# Side-chain changes in a minibinder for a ComGF family competence protein

The target is a ComGF family competence protein from Latilactobacillus curvatus. Its site combines a helical surface of nonpolar and charged residues with neighbouring strands and loops.

Target sequence: MATTKTLTHTTQLTQMERQNINWHISMIELDRFLDDAQFISIEQANYEQQLTVAKDSKRRYTLTKTKKELVVSSTKNGYMPLFDGVSRLKMVYHEPFLELEARLSDGTAYQHECFLEAQHDTKNTD

The binder has 65 residues and meets this site with two helices.

Starting design: QRELLRELYAEIEREYDILYGEITRKRRKAGDESVDPWDVYQEVKSILTDFMVDALQELRAEEQQ

This is the structural model for those sequences.
Amino acid sequence: MATTKTLTHTTQLTQMERQNINWHISMIELDRFLDDAQFISIEQANYEQQLTVAKDSKRRYTLTKTKKELVVSSTKNGYMPLFDGVSRLKMVYHEPFLELEARLSDGTAYQHECFLEAQHDTKNTD
Amino acid sequence: QRELLRELYAEIEREYDILYGEITRKRRKAGDESVDPWDVYQEVKSILTDFMVDALQELRAEEQQ
């Protein structure tokens, strides 16, 4: 990691550039979170989409917008805010890709594509 | 300049895993036997964001010469 600290004292990035970096890091974490997950459904509730994924037969998680936070949560009270400031979340699943769009109140729109396998074995126990 | 920015963002992913591991090990050495992955994520995000802001500012300073 080769950086010089002397260049940062008088220069300040715009809030948008910091926001872009925060989005990118949040999406790295989302990708890693979904790496061992399988798609179950996207459902519409109260004008918000909710993605449900499974990590195994017992662990299920949802990704949705709660107020202005993009949040991953579980039925066992896990709560992992990934990104703040989201006014609208849109998700589309076209196997094996989840497409994400987050719009912020300042008009910025972010897009991200995740690899997410469909759930295969829960329907077929033969 | 756009290529440099793209390369910088690609570097974040490589650094994320390294830093995540380092912070997890640091917290265990400090006596936290049950390191919460969510707390580590938040710390990694804070550190990486600051680091990347500094790196981006450095790249912009070089372009303005």

All structures and binding outcomes here are computed predictions, with no measurements behind them. Each mutant is made from, and compared with, the best design so far, called the template.

## Mutant 1

Which binds more strongly, the starting template or a mutant with p.Glu13Arg and p.Asp17Asn?

Result: The template is predicted to bind more strongly and stays.

In the binder's first helix, Glu13 and Asp17 both form salt bridges with target Arg32. Arg13 pairs with target Asp31 instead, still touching Ile28, while Asn17 offers Arg32 only a hydrogen bond. Removing negative charge near Arg32 may explain the loss, though the two changes cannot be separated.

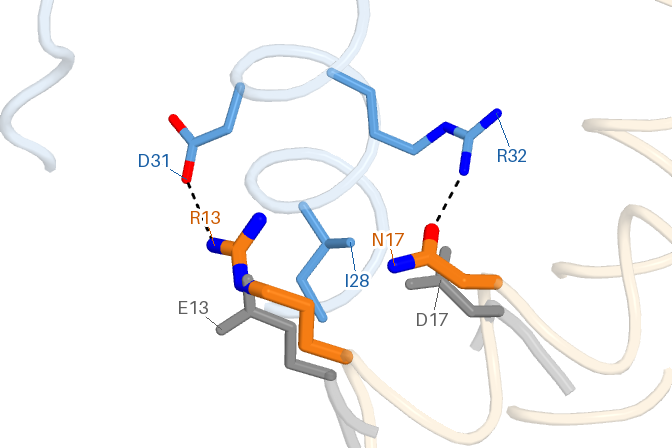
The p.Glu13Arg and p.Asp17Asn changes, with old side chains gray, new ones orange, and target Ile28, Asp31 and Arg32 blue. In every panel, a dashed line is a polar contact in that particular model; some don't hold up in repeat predictions, and the text doesn't count them.

## Mutant 2

Is p.Tyr16Lys worth making?

Result: Probably not; binding is predicted to fall sharply, and the template stays.

Binder Tyr16, in the first helix, lies against target Ile28 and Arg32 and hydrogen-bonds to Glu29. The lysine mutant yields no reliable model of the complex. Plausibly, it loses a broad packing surface while bringing positive charge near Arg32.

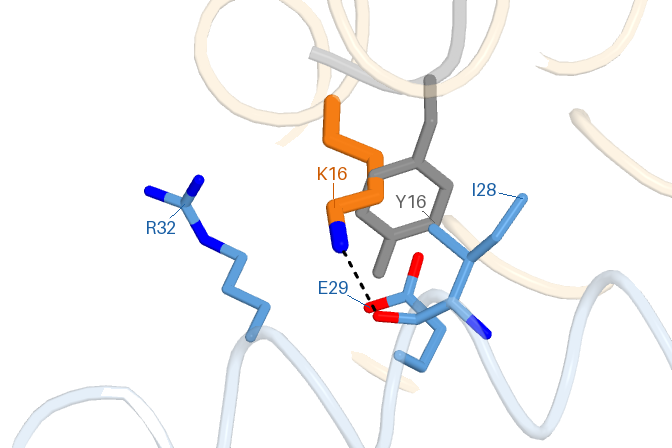
The p.Tyr16Lys change beside target Ile28, Glu29 and Arg32.

## Mutant 3

Suppose p.Lys45Val were present. Would this be a poorer binder?

Result: Yes, a much poorer one is predicted, so Lys45 stays.

From the binder's second helix, Lys45 touches target Asn22 and Ile25 and hydrogen-bonds to Ser26 and the Leu82 backbone. The mutant cannot be placed with confidence, but valine's short side chain cannot donate hydrogen bonds, so both links are presumably lost.

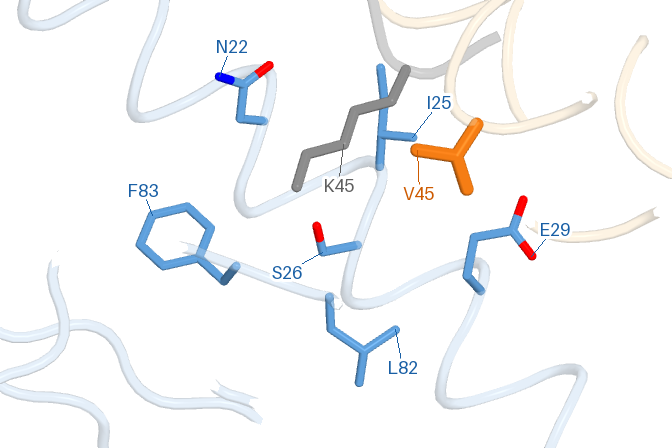
The p.Lys45Val change near target Asn22, Ile25, Ser26 and Leu82.

## Mutant 4

After p.Tyr16Phe and p.Trp38Phe, how well does the design bind?

Result: Better than before, by prediction. This mutant becomes the template.

Binder Phe16 loses the hydrogen bond to target Glu29 but packs against Ile28, Glu29 and Arg32. In the binder's second helix, Trp38 touches only target Met80, whereas Phe38 nestles among Phe33, Tyr61, Val72, Gly78, Tyr79 and Met80. The binder shifts, and its Tyr41 gains target Phe33 while losing a hydrogen bond to the Leu82 backbone. The smaller ring may fit this largely nonpolar pocket better, but the credit belongs to the pair.

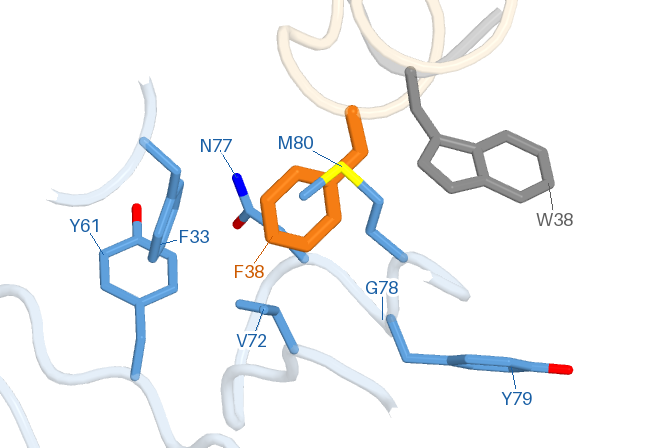
The p.Trp38Phe change among target Phe33, Tyr61, Val72, Tyr79 and Met80.

## Mutant 5

True or false: p.Glu13Asp with p.Phe38Trp strengthens binding.

Result: False; predicted binding is far weaker, and neither change is kept.

Binder Glu13 touches target Ile28 and forms a salt bridge with Arg32, while binder Phe38 occupies the pocket. No dependable arrangement emerges for the mutant. Aspartate may reach too short a distance and tryptophan may crowd the pocket; either or both could be responsible.

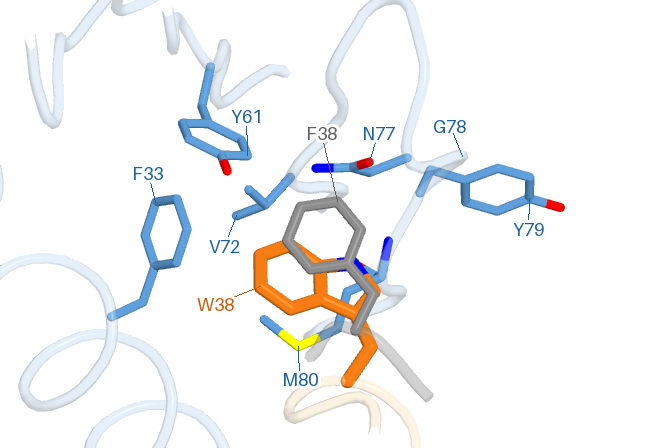
The p.Phe38Trp change among target Phe33, Tyr61, Val72 and Met80.

## Mutant 6

Rank p.Phe38Glu against the template: which binds more strongly?

Result: The template, by a wide predicted margin. Phe38 stays.

The binder's ring contacts target Phe33, Tyr61, Val72 and Met80, among others, and with glutamate the binding mode becomes uncertain. Burying a carboxylate among such residues is generally costly, which suggests that this pocket needs a nonpolar occupant.

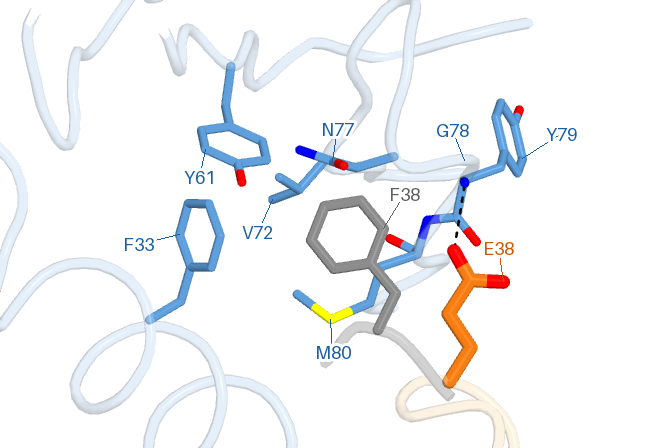
The p.Phe38Glu change among target Phe33, Tyr61, Val72 and Met80.

## Mutant 7

Would p.Phe16Asn be worthwhile?

Result: Probably not; binding is expected to fall, so Phe16 stays.

Binder Asn16 hydrogen-bonds to target Glu29 but gives up the ring's packing against Ile28, Glu29 and Arg32. Binder Glu13 also loses its salt bridge with target Arg32. The hydrogen bond apparently does not repay the lost surface.

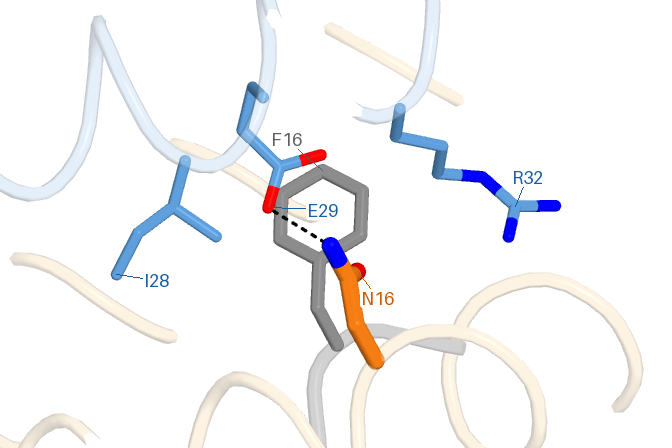
The p.Phe16Asn change beside target Ile28, Glu29 and Arg32.

## Mutant 8

Suppose the design carried p.Leu48Ala. Would it be a poorer binder?

Result: No, a better one is predicted. This mutant becomes the template.

In the binder's second helix, Ala48 touches target Ile25 as leucine does. Elsewhere, binder Tyr9 gains target Ile25 and Ile28, and binder Ile12 gains Ile28. Losses include binder Glu13's salt bridge with target Arg32 and binder Leu56's contact with target Ile21. The smaller side chain may let the first helix settle against the target's isoleucines.

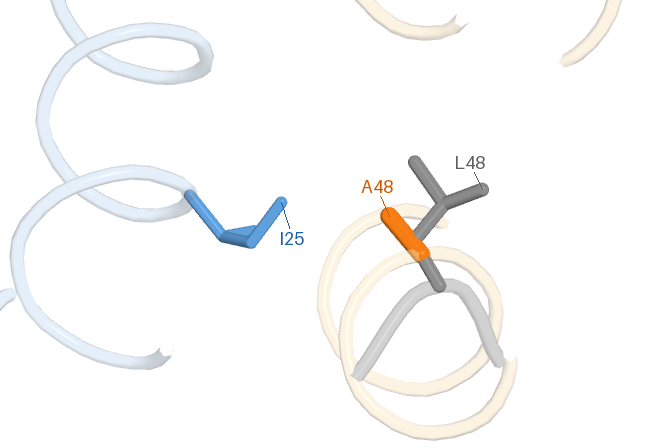
The p.Leu48Ala change beside target Ile25.

## Mutant 9

After p.Tyr41Phe and p.Ala48Leu, how well does the design bind?

Result: It is predicted to bind less well, and the template stays.

In the second helix, binder Phe41 keeps tyrosine's contacts with target Glu29, Phe33 and Met80 and adds Arg32. Binder Leu48 still meets target Ile25, but binder Tyr9 and Ile12 lose their recently gained packing. This reverses the gains of mutant 8, making leucine the likelier cause.

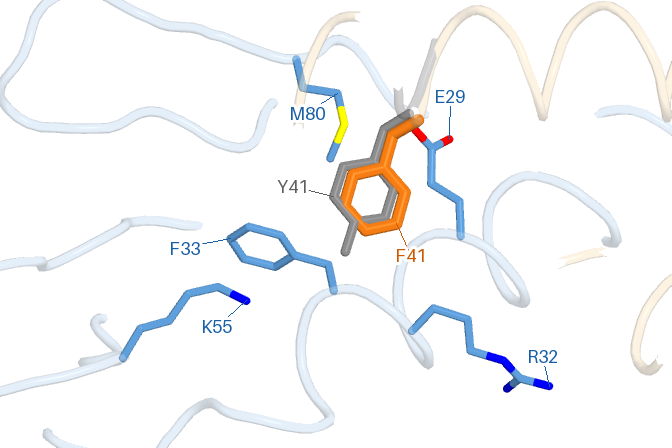
The p.Tyr41Phe change near target Glu29, Arg32, Phe33 and Met80.

## Mutant 10

True or false: p.Thr49Gly strengthens binding.

Result: False; computed binding weakens, so Thr49 stays.

Binder Thr49, in the second helix, only grazes target Ile21, Asn22 and Ile25, and glycine still brushes both isoleucines. These contacts do little to explain the loss. Glycine's flexibility may destabilize the helix.

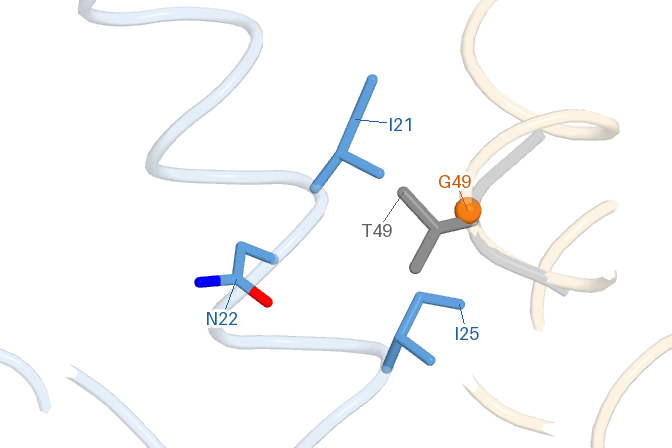
The p.Thr49Gly change near target Ile21, Asn22 and Ile25.

## Mutant 11

Which binds more strongly, the p.Val53Phe mutant or the template?

Result: Neither; they are predicted to be about equivalent, and Val53 stays.

Binder Val53, further along the second helix, touches target Leu13. Phenylalanine adds Arg18 and Ile21, while binder Met52 and Leu56 gain target Ile25 and Ile21, respectively. The ring seems to have room, but the extra contacts bring no evident benefit.

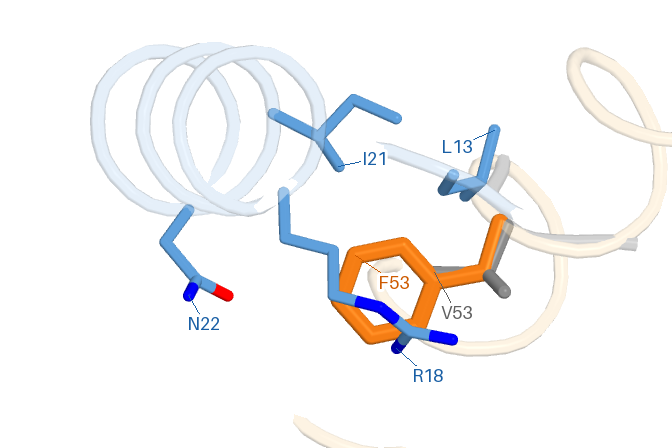
The p.Val53Phe change near target Leu13, Arg18 and Ile21.

## Mutant 12

Is combining p.Tyr41Phe with p.Val53Phe worth it?

Result: Not for binding; essentially no difference is expected, and the template stays.

Binder Phe41 again adds target Arg32, and binder Phe53 adds target Arg18 and Ile21. Since p.Val53Phe alone is also neutral, the hydroxyl of binder Tyr41 appears dispensable here.

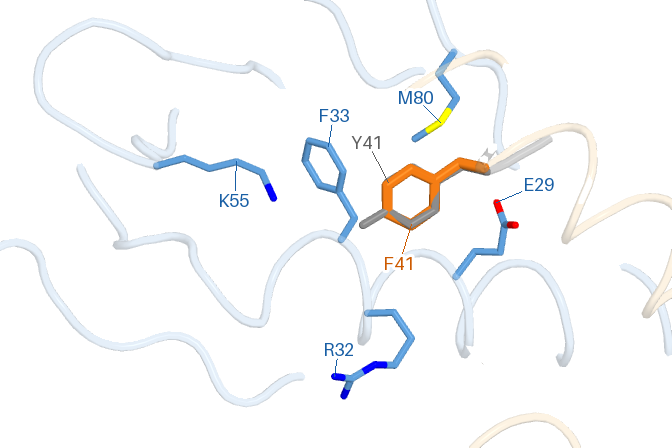
The p.Tyr41Phe change beside target Glu29, Arg32, Phe33 and Met80.

## Mutant 13

Suppose p.Tyr9Leu were introduced. Would binding suffer?

Result: Yes, poorer binding is predicted, so Tyr9 stays.

Binder Tyr9, in the first helix, spans target His24, Ile25 and Ile28, whereas leucine reaches only His24. Binder Leu56 and Gln57 gain contacts elsewhere, but these apparently cannot replace the ring's coverage of the isoleucines.

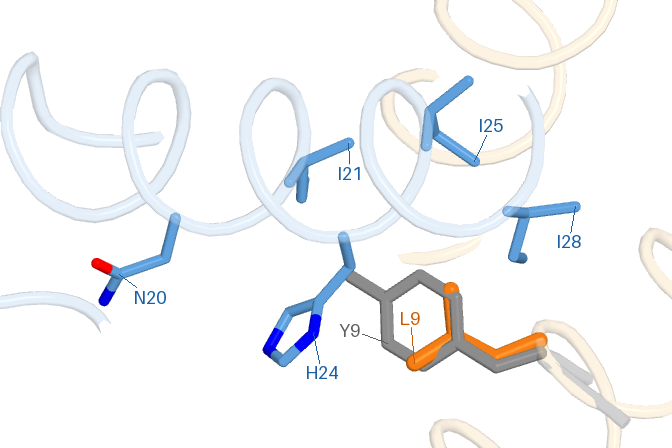
The p.Tyr9Leu change beside target His24, Ile25 and Ile28.

## Mutant 14

After p.Tyr9Leu and p.Ala48Leu, how well does the design bind?

Result: Far less well, according to the prediction. Neither change is kept.

Binder Leu9 and Leu48 make only glancing contact with target Ile28 and Ile25, respectively, where Tyr9 and Ala48 pack. Binder Ile12 also loses target Ile28. The drop exceeds that for p.Tyr9Leu alone, consistent with bulk at position 48 holding the first helix away.

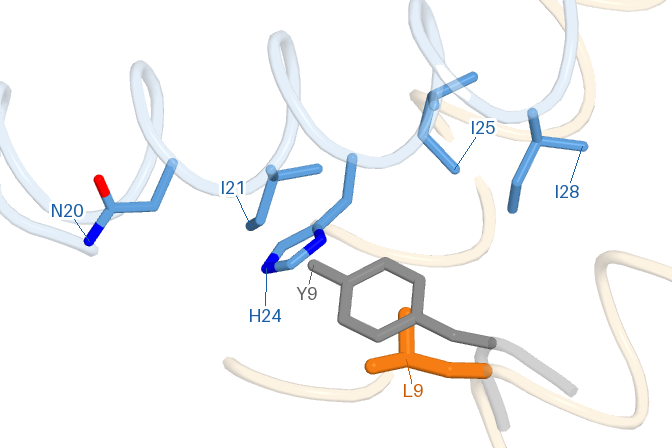
The p.Tyr9Leu change near target Ile21, His24, Ile25 and Ile28.

## Mutant 15

True or false: p.Phe16Val strengthens binding.

Result: False; modelled binding is much weaker, so Phe16 stays.

Binder Phe16 rests against target Glu29 and Arg32, while valine touches Ile28 instead. Binder Tyr9 and Ile12 both lose target Ile28, and Tyr9 also loses Ile25. A short, branched side chain seems unable to replace the ring and may disturb neighbouring packing.

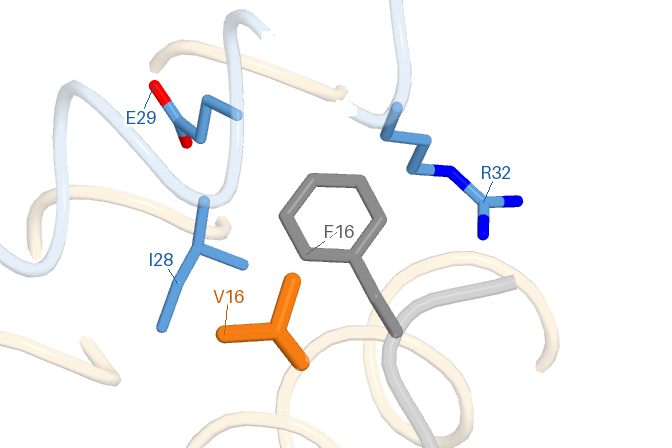
The p.Phe16Val change beside target Ile28, Glu29 and Arg32.

## Mutant 16

Rank p.Tyr9Leu with p.Tyr41Phe against the template: which binds more strongly?

Result: The template is predicted to be stronger and stays.

Binder Leu9 retains target His24 and Ile28 but loses Ile25, and binder Ile12 loses target Ile28. Binder Phe41 keeps the same partners as tyrosine. The outcome resembles that of p.Tyr9Leu alone, pointing to position 9 as the likely cause.

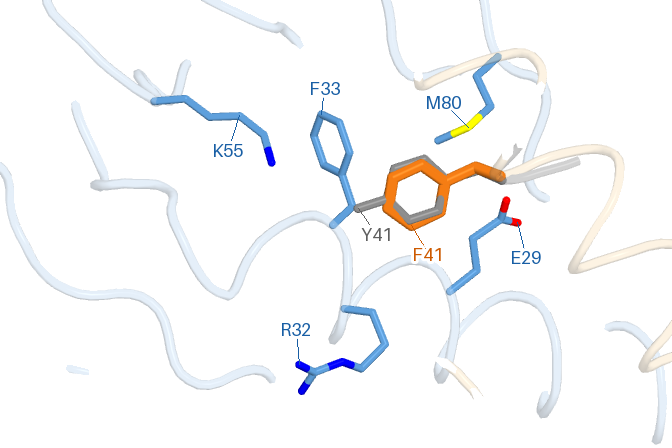
The p.Tyr41Phe change with target Glu29, Arg32, Phe33 and Met80.

## What this target wants from a binder

The best design is mutant 8, carrying p.Tyr16Phe, p.Trp38Phe and p.Leu48Ala. It is predicted to bind far better than the starting design, and its interface is modelled with confidence.

Final design: QRELLRELYAEIEREFDILYGEITRKRRKAGDESVDPFDVYQEVKSIATDFMVDALQELRAEEQQ

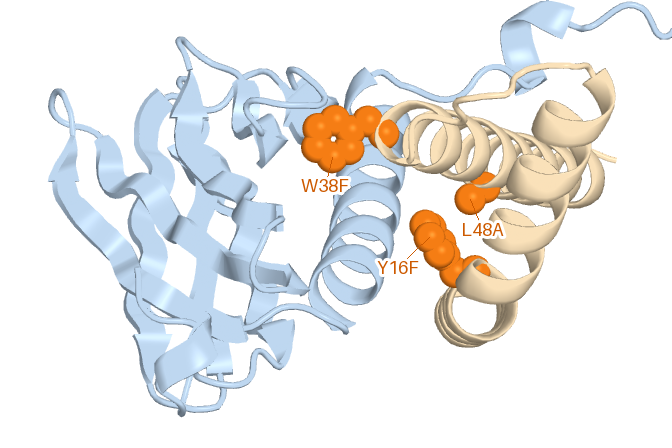
The final complex, with the target pale blue, the binder pale orange, and the side chains from p.Tyr16Phe, p.Trp38Phe and p.Leu48Ala as orange spheres.

On the binder's first helix, the predictions favor aromatic rings: Tyr9 across target His24, Ile25 and Ile28, and Phe16 against target Glu29 and Arg32. Binder Ile12 adds nonpolar packing, and binder Asp17 supplies an acidic partner for target Arg32.

On the second helix, they favor Phe38 in the pocket around target Phe33, Tyr61 and Met80, although its gain appears only together with Phe16. They also favor a long hydrogen-bond donor, Lys45, reaching target Ser26 and the Leu82 backbone, and a small residue, Ala48, over target Ile25. Binder position 41 appears to accept tyrosine or phenylalanine, and position 53 valine or phenylalanine.

The predictions argue against leucine at binder positions 9 or 48, lysine, asparagine or valine at 16, glutamate at 38, valine at 45 and glycine at 49. They also disfavor pairing Arg13 with Asn17, or Asp13 with Trp38, in the binder.